The target is LCL3 from Enterospora canceri, in a sequence that may represent one domain of the protein. The binder is a 112-residue nanobody (VHH).

Target sequence: MFMSSIGLVTKVIDGDTIRVKFYKDQTNLKGLTDEIKIRFAGMDTPELNETNGKEPERWAYDAKNFVEKIIGNTNVKVEFLGIDRFNRDIGIIHLINGTDLNQLLIEGGYAKIYKGNNQQYGRKLAEYQEAENRARMKRLRLWQ

Starting nanobody: EVQLVESGGGLVQAGGSLRLSCVASGITISDSFLAWYRQPPGNERDWVATIYGDTIFYADSVKGRFTVSRDNAKNTLYLQMNSLEPEDTATYYCWDIDNQIWGQGTLVTVSS

In silico complex, binder last:
Amino acid sequence: MFMSSIGLVTKVIDGDTIRVKFYKDQTNLKGLTDEIKIRFAGMDTPELNETNGKEPERWAYDAKNFVEKIIGNTNVKVEFLGIDRFNRDIGIIHLINGTDLNQLLIEGGYAKIYKGNNQQYGRKLAEYQEAENRARMKRLRLWQ
Amino acid sequence: EVQLVESGGGLVQAGGSLRLSCVASGITISDSFLAWYRQPPGNERDWVATIYGDTIFYADSVKGRFTVSRDNAKNTLYLQMNSLEPEDTATYYCWDIDNQIWGQGTLVTVSS
Repeated sequence: MFMSSIGLVTKVIDGDTIRVKFYKDQTNLKGLTDEIKIRFAGMDTPELNETNGKEPERWAYDAKNFVEKIIGNTNVKVEFLGIDRFNRDIGIIHLINGTDLNQLLIEGGYAKIYKGNNQQYGRKLAEYQEAENRARMKRLRLWQ
Repeated sequence: EVQLVESGGGLVQAGGSLRLSCVASGITISDSFLAWYRQPPGNERDWVATIYGDTIFYADSVKGRFTVSRDNAKNTLYLQMNSLEPEDTATYYCWDIDNQIWGQGTLVTVSS
């Protein structure tokens, strides 16, 4: 059973992490919670390295900018998949129209599938694998 | 300047088929994040499908009946609509999600 909630994206931290305030009234989209940090399920994007003194990894800002353009300051539906070993909320980010943003990042070569934990994909492992294969065959971004 | 121009709408009997076209300029279709929407008479715009790369998402109401495709050489997005029903009557729009640009729409009327 997967729980989903609609919330307002208040910050895009990087290509696979955002901050969201959820609506207390899901029917009327009213009343916002405190911010919750959501880690995108099943994938990794390159590290920005903004706080550790290293150079940004190639494509890190491109991934962040892709996410920012699509969902920055907009409503999204987060499908929660649980909490990881670092106590982060893990989710699949759906646009209100039903589009799976996690899958788009993989299709575009901005993200690679996170290996070794099938439970982090919900029902989407096959779709994510096909998207990753296409990105790799096309030599997109991370696959150059 | 981004422009999207839809065509291919018309009157069709229930059970029939139509193919809609969306010709783009100012963007490259193969690199674009695009959607089809429709607006039934007197109603809000409803999402129909989204395409990015070779990943396509469909609304449940059109799955199995509608197919999105593109011709990169013509910079054109298509919506093949099969098994049309009267509730598919609407003005159909293509939408560039990145640039927030709508086409002018093309009317599809499905008669019983």

Residues are numbered sequentially along each chain, not by an antibody scheme. All structures and outcomes described here are computed, and none has been measured in an experiment.

The site on LCL3 combines hydrophobic helix residues (Phe66, Ile70, Leu104), a loop from Asn97 to Asp100, and a polar patch of Gln103, Glu107, Arg134 and Lys138. The nanobody meets it mainly through CDR2, with Phe33 from CDR1, Asp98 from CDR3, and the framework residues Tyr37 and Trp47. Each mutant is built on and compared with the parent, the best design up to that point.

## Mutant 1: Tyr52→Lys

The binder's Tyr52, in CDR2, rests against the target's Phe66, Leu104, Glu107 and Gly108. With lysine there, predicted affinity decreases sharply, and no reliable binding pose emerges. Lysine could in principle pair with Glu107, but it probably makes a poor substitute for a broad ring on this largely nonpolar surface.

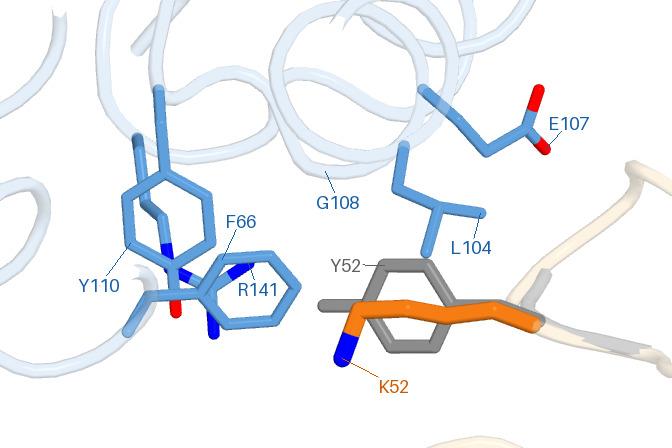
Tyr52→Lys near Phe66, Leu104, Glu107 and Gly108, with the old side chain in gray, the new one in orange and target residues in blue. These views use one predicted model apiece and draw its polar contacts as dashes; some don't hold up in repeat predictions, and the text doesn't count them.

## Mutant 2: Phe33→His

In CDR1, Phe33 lies against the target's Ile70 and Leu104. The histidine mutant ranks far lower, and its placement on the target is uncertain. Histidine keeps a flat ring but adds polar nitrogens, which likely find no partners between these aliphatic side chains.

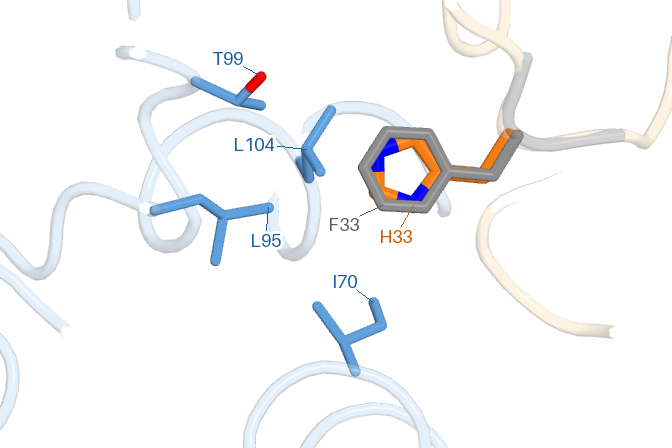
Phe33→His with target residues Ile70, Leu95, Thr99 and Leu104.

## Mutant 3: Gly53→Asn/Thr55→Tyr

Both swaps fall in CDR2. Gly53 only grazes the target's Glu107, while Thr55 sits against Gln103 and Glu107 and hydrogen-bonds to Glu107 and Arg134. The pair underperforms heavily in silico, leaving no trustworthy complex. Tyrosine may be too long to put its hydroxyl where threonine's sits, though the asparagine could also be responsible.

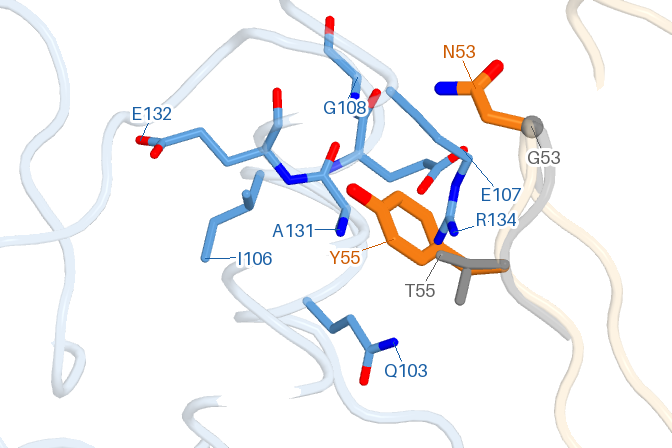
Gly53→Asn/Thr55→Tyr with target residues Gln103, Glu107, Gly108 and Arg134.

## Mutant 4: Tyr52→Met

Methionine replaces the binder ring that spans the target's Phe66, Leu104, Glu107 and Gly108. The swap is predicted to diminish binding greatly, and the pose becomes unreliable. Since this uncharged chain fails as lysine does, the ring's shape or its hydroxyl probably matters, beyond hydrophobic character alone.

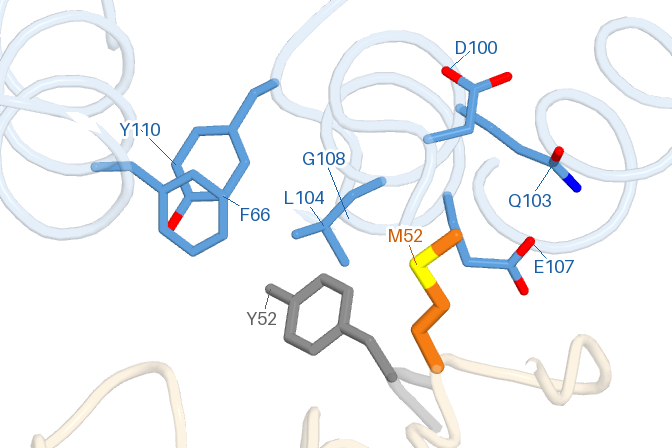
Tyr52→Met with target residues Phe66, Leu104, Glu107 and Gly108.

## Mutant 5: Tyr52→Trp/Thr55→Ile

This mutant enlarges the ring next to the target's Phe66 and Leu104 and removes the hydroxyl from Thr55, which hydrogen-bonds to Glu107 and Arg134. It ranks far below the parent, with no dependable docking arrangement. Tryptophan may crowd the helices, and isoleucine has no polar group for the charged pair, but the two effects cannot be separated.

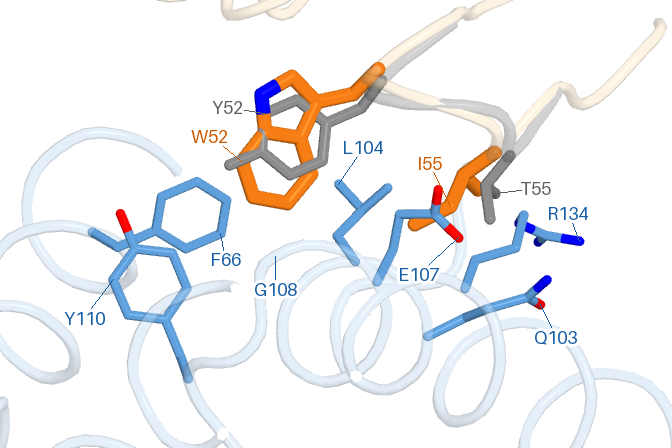
Tyr52→Trp/Thr55→Ile with target residues Phe66, Leu104, Glu107 and Arg134.

## Mutant 6: Gly53→Val/Thr55→Leu

Aliphatic side chains replace Gly53, at the edge of the target's Glu107, and Thr55, the partner of Glu107 and Arg134. Predicted affinity decreases steeply, and the nanobody cannot be placed with confidence. Loss of the hydroxyl at 55 is a plausible cause, although β-branched valine might also strain the loop.

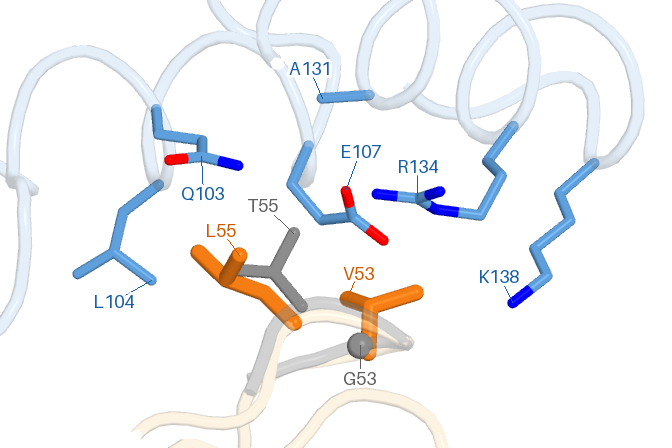
Gly53→Val/Thr55→Leu with target residues Gln103, Glu107, Arg134 and Lys138.

## Mutant 7: Phe33→Ser/Tyr52→Trp

The binder's Phe33 touches the target's Ile70, Tyr52 touches Phe66, and both meet Leu104. Shrinking one while enlarging the other is predicted to diminish binding severely, and no convincing pose remains. Serine likely leaves nonpolar surface uncovered in a way that tryptophan cannot make up for, though neither swap is tested alone.

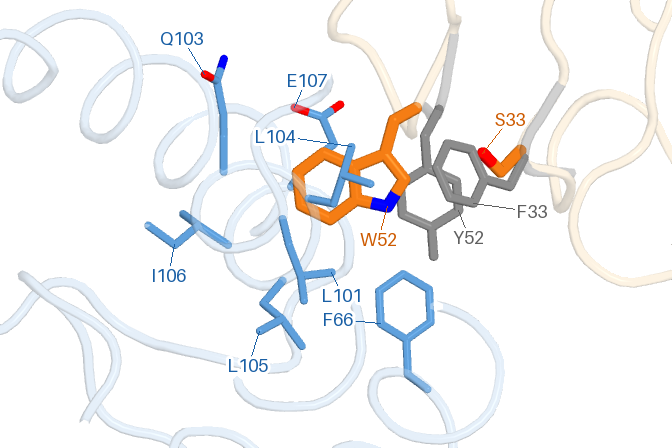
Phe33→Ser/Tyr52→Trp with target residues Phe66, Gln103, Leu104 and Glu107.

## Mutant 8: Phe57→Met/Asp98→Glu

Phe57 in CDR2 covers the target's Thr99, Asp100 and Gln103, and Asp98 in CDR3 contacts Lys69. The mutant underperforms the parent by a wide margin and has no well-defined binding mode. Glutamate preserves the charge at 98, so suspicion falls mainly on the loss of the flat ring at 57.

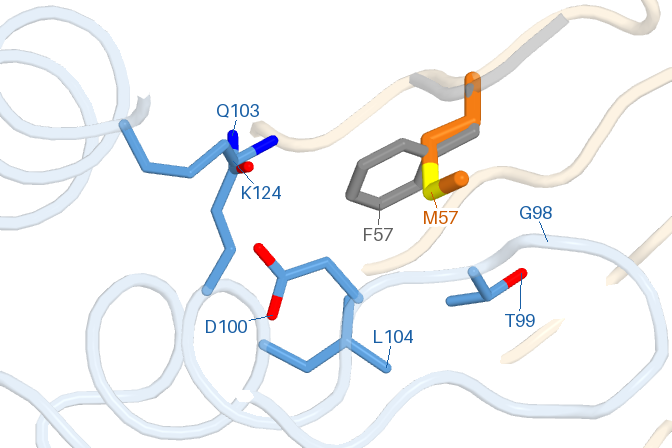
Phe57→Met with target residues Thr99, Asp100, Gln103 and Leu104.

## Mutant 9: Asp54→Arg

Asp54 in CDR2 forms a salt bridge with the target's Lys138, leans on Arg134 and hydrogen-bonds through its backbone to Glu107, whose like charge is close by. Reversing the charge ranks far lower, with an unresolved pose. Any attraction to Glu107 is probably outweighed by putting a long, positive side chain beside Arg134 and Lys138.

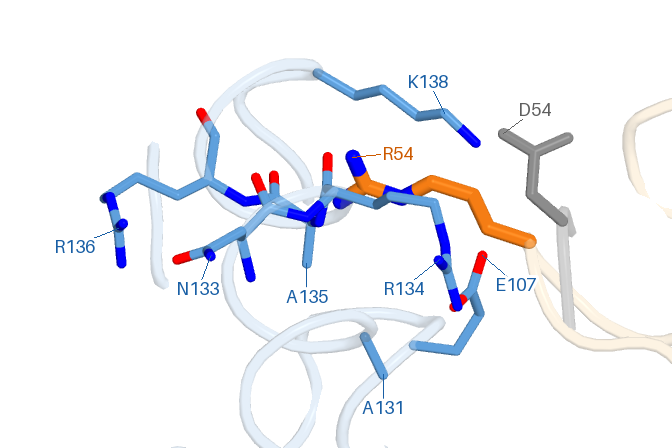
Asp54→Arg with target residues Glu107, Arg134 and Lys138.

## Mutant 10: Gly53→Arg/Asp98→Arg

Arginine goes into two binder positions: Gly53, which brushes the target's Glu107, and Asp98, which touches Lys69. A large decrease in predicted affinity follows, and the modelled complex is not dependable. Repulsion between Arg98 and Lys69 is one reasonable explanation, but Arg53 also brings bulk and charge near the target's basic patch.

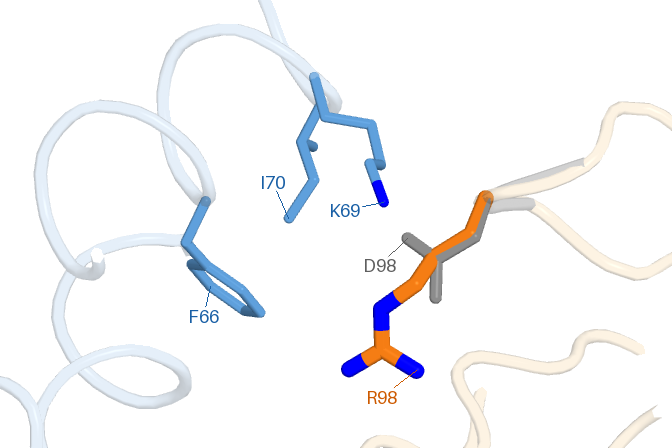
Asp98→Arg with target residues Phe66, Lys69 and Ile70.

## Mutant 11: Phe33→Met

Methionine takes the place of the CDR1 ring lying against the target's Ile70 and Leu104. This mutant outperforms the parent in silico and becomes the new parent. Met33 keeps those contacts and also reaches Phe66. A flexible nonpolar chain can probably follow this surface more closely than a rigid ring. Together with the histidine result, this suggests that hydrophobicity matters more here than aromaticity.

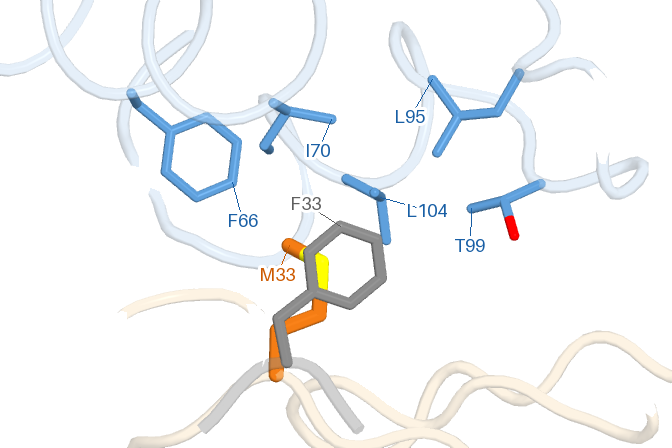
Phe33→Met with target residues Phe66, Ile70 and Leu104.

## Mutant 12: Phe57→Tyr

The swap adds a hydroxyl to the binder ring that covers the target's Thr99, Asp100 and Gln103. Predicted affinity decreases dramatically, and no credible pose is found. The parent's contacts do not explain so large an effect. The ring tip may lack room, or the hydroxyl may be buried without a partner.

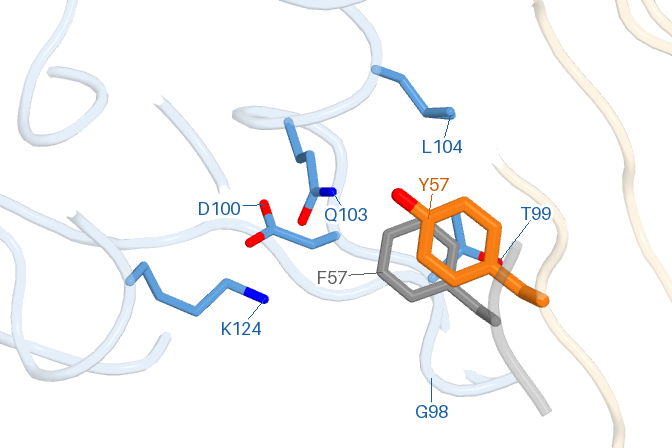
Phe57→Tyr with target residues Gly98, Thr99, Asp100 and Gln103.

## Mutant 13: Thr55→Ser/Asp98→Glu

In the parent, Thr55 touches the target's Gln103 and hydrogen-bonds to Glu107 and Arg134, while Asp98 now forms a salt bridge with Lys69. The two swaps together are predicted to boost binding, and both are carried forward.

Ser55 keeps threonine's hydrogen bonds, adds one to Gln103 and gains a backbone bond to Glu107. Nearby, the binder's Thr50 settles against the target's Thr99, and Phe57 reaches Leu104. Glu98 still touches Lys69 but without the salt bridge. Dropping threonine's methyl may let CDR2 sit closer, though neither swap is isolated. Glu98 is evidently tolerated here, which strengthens the case against Met57 in mutant 8.

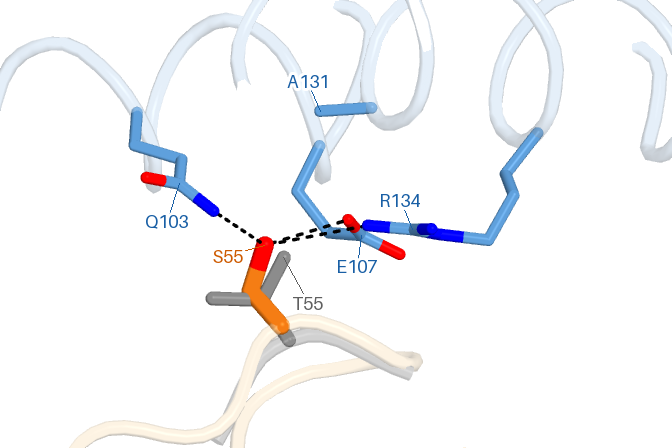
Thr55→Ser with target residues Gln103, Glu107, Ala131 and Arg134.

## Mutant 14: Ser55→Val

The binder's Ser55 hydrogen-bonds to the target's Gln103, Glu107 and Arg134. With valine, the design ranks far lower. Val55 still touches Gln103 and Glu107, but the hydrogen bonds vanish and Phe57 loses its contact with Leu104. Valine is about the size of the original threonine, so the missing hydroxyl is the likeliest cause, as it may be for isoleucine and leucine.

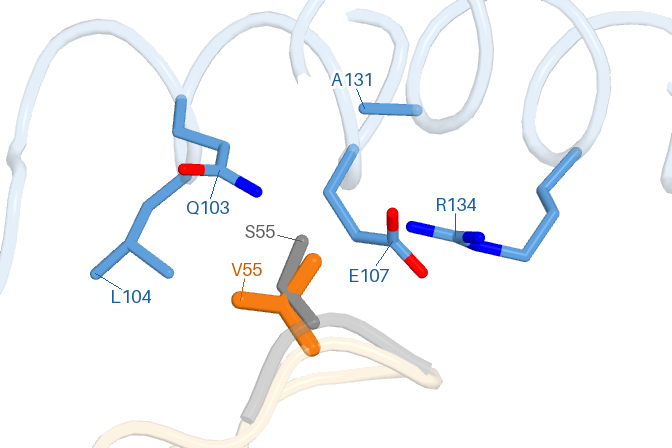
Ser55→Val with target residues Gln103, Leu104, Glu107 and Arg134.

## Mutant 15: Ser55→Pro

Proline replaces the same serine, whose backbone also bonds to the target's Glu107. It underperforms drastically in silico and yields no reliable complex. Proline has neither a hydroxyl nor a backbone NH, and it restricts the loop's shape, so it probably dismantles the polar network here.

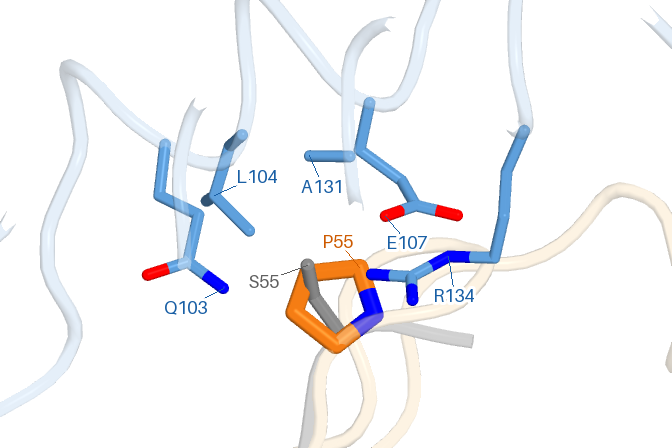
Ser55→Pro with target residues Gln103, Glu107 and Arg134.

## Mutant 16: Gly53→Leu/Asp54→Gly

Gly53 makes only glancing contact with the target's Glu107 and Lys138. Asp54 pairs with Lys138, touches Arg134 and bonds through its backbone to Glu107, at the price of adjacent negative charges. Predicted affinity increases with the two swaps, and this mutant becomes the parent.

Leu53 lies against Glu107, and the backbone of Gly54 hydrogen-bonds to both Glu107 and Arg134. The salt bridge is gone, but so is the repulsion. Glycine may also give the turn the freedom to accommodate a side chain at 53, since the earlier mutants at that position all retain Asp54. Those carry other swaps too, however, and the credit here belongs to the pair.

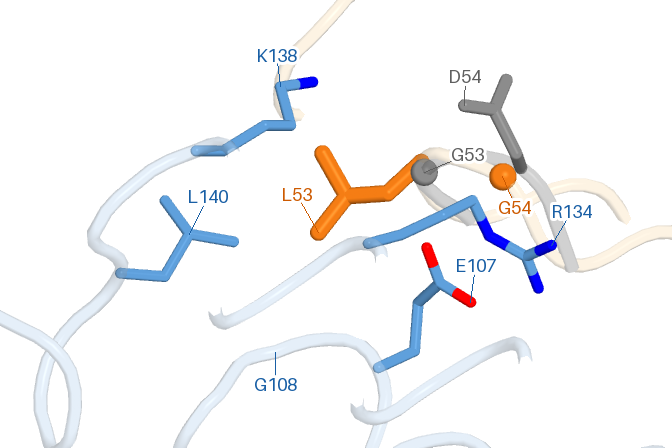
Gly53→Leu/Asp54→Gly with target residues Glu107, Arg134 and Lys138.

## Mutant 17: Met33→Trp/Tyr52→Met

The binder's Met33 touches the target's Phe66, Ile70 and Leu104, and Tyr52 adjoins it over Phe66, Leu104, Glu107 and Gly108. Moving the aromatic bulk from 52 to 33 is predicted to diminish binding markedly, and the pose is uncertain. Met52 already fares poorly alone in mutant 4, so this shows only that Trp33 does not rescue it.

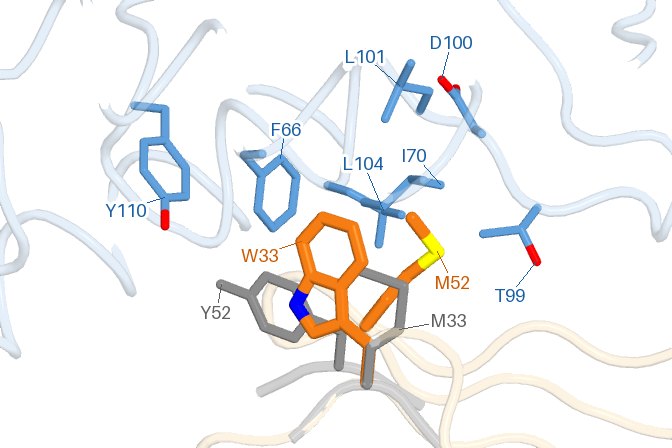
Met33→Trp/Tyr52→Met with target residues Phe66, Ile70 and Leu104.

## The resulting design

The best design overall is mutant 16, which carries Phe33→Met/Gly53→Leu/Asp54→Gly/Thr55→Ser/Asp98→Glu. It ranks far higher than the starting nanobody, and its interface is predicted with confidence.

Final nanobody: EVQLVESGGGLVQAGGSLRLSCVASGITISDSMLAWYRQPPGNERDWVATIYLGSIFYADSVKGRFTVSRDNAKNTLYLQMNSLEPEDTATYYCWDIENQIWGQGTLVTVSS

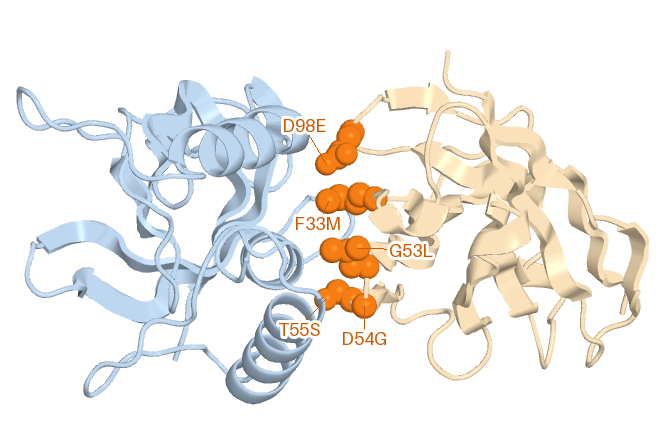
The whole final complex, with the target in pale blue, the binder in pale orange and the side chains that differ from the start as orange spheres.

## What LCL3 wants from a binder

On the target's Phe66, Ile70 and Leu104, the predictions favor a flexible hydrophobic residue at binder position 33, with methionine the best tried, next to tyrosine at 52. They also favor phenylalanine at 57, over Thr99, Asp100, Gln103 and Leu104. Every mutant that alters Tyr52 or Phe57 ranks far lower, even when the change is just a hydroxyl.

Around the target's Gln103, Glu107 and Arg134, they favor a small hydroxyl-bearing residue at 55 and a loop that offers backbone hydrogen bonds. In the final model, Ser55 bonds to Gln103 and Glu107, Gly54 takes over the bond to Arg134, and Leu53 rests on Glu107. Leu53 and Gly54 are supported only as a pair, and a salt bridge to Lys138 appears dispensable.

At the edges, either acidic residue at 98 suits the target's Lys69. The binder's Tyr37, Trp47 and Thr50 hold the target loop from Asn97 to Thr99, although their importance is untested.

The predictions argue against polar residues at 33, nonpolar or bulky residues at 55, and positive charge at 52 or 54. Arginine at 53 and 98 is also disfavored, at least in combination.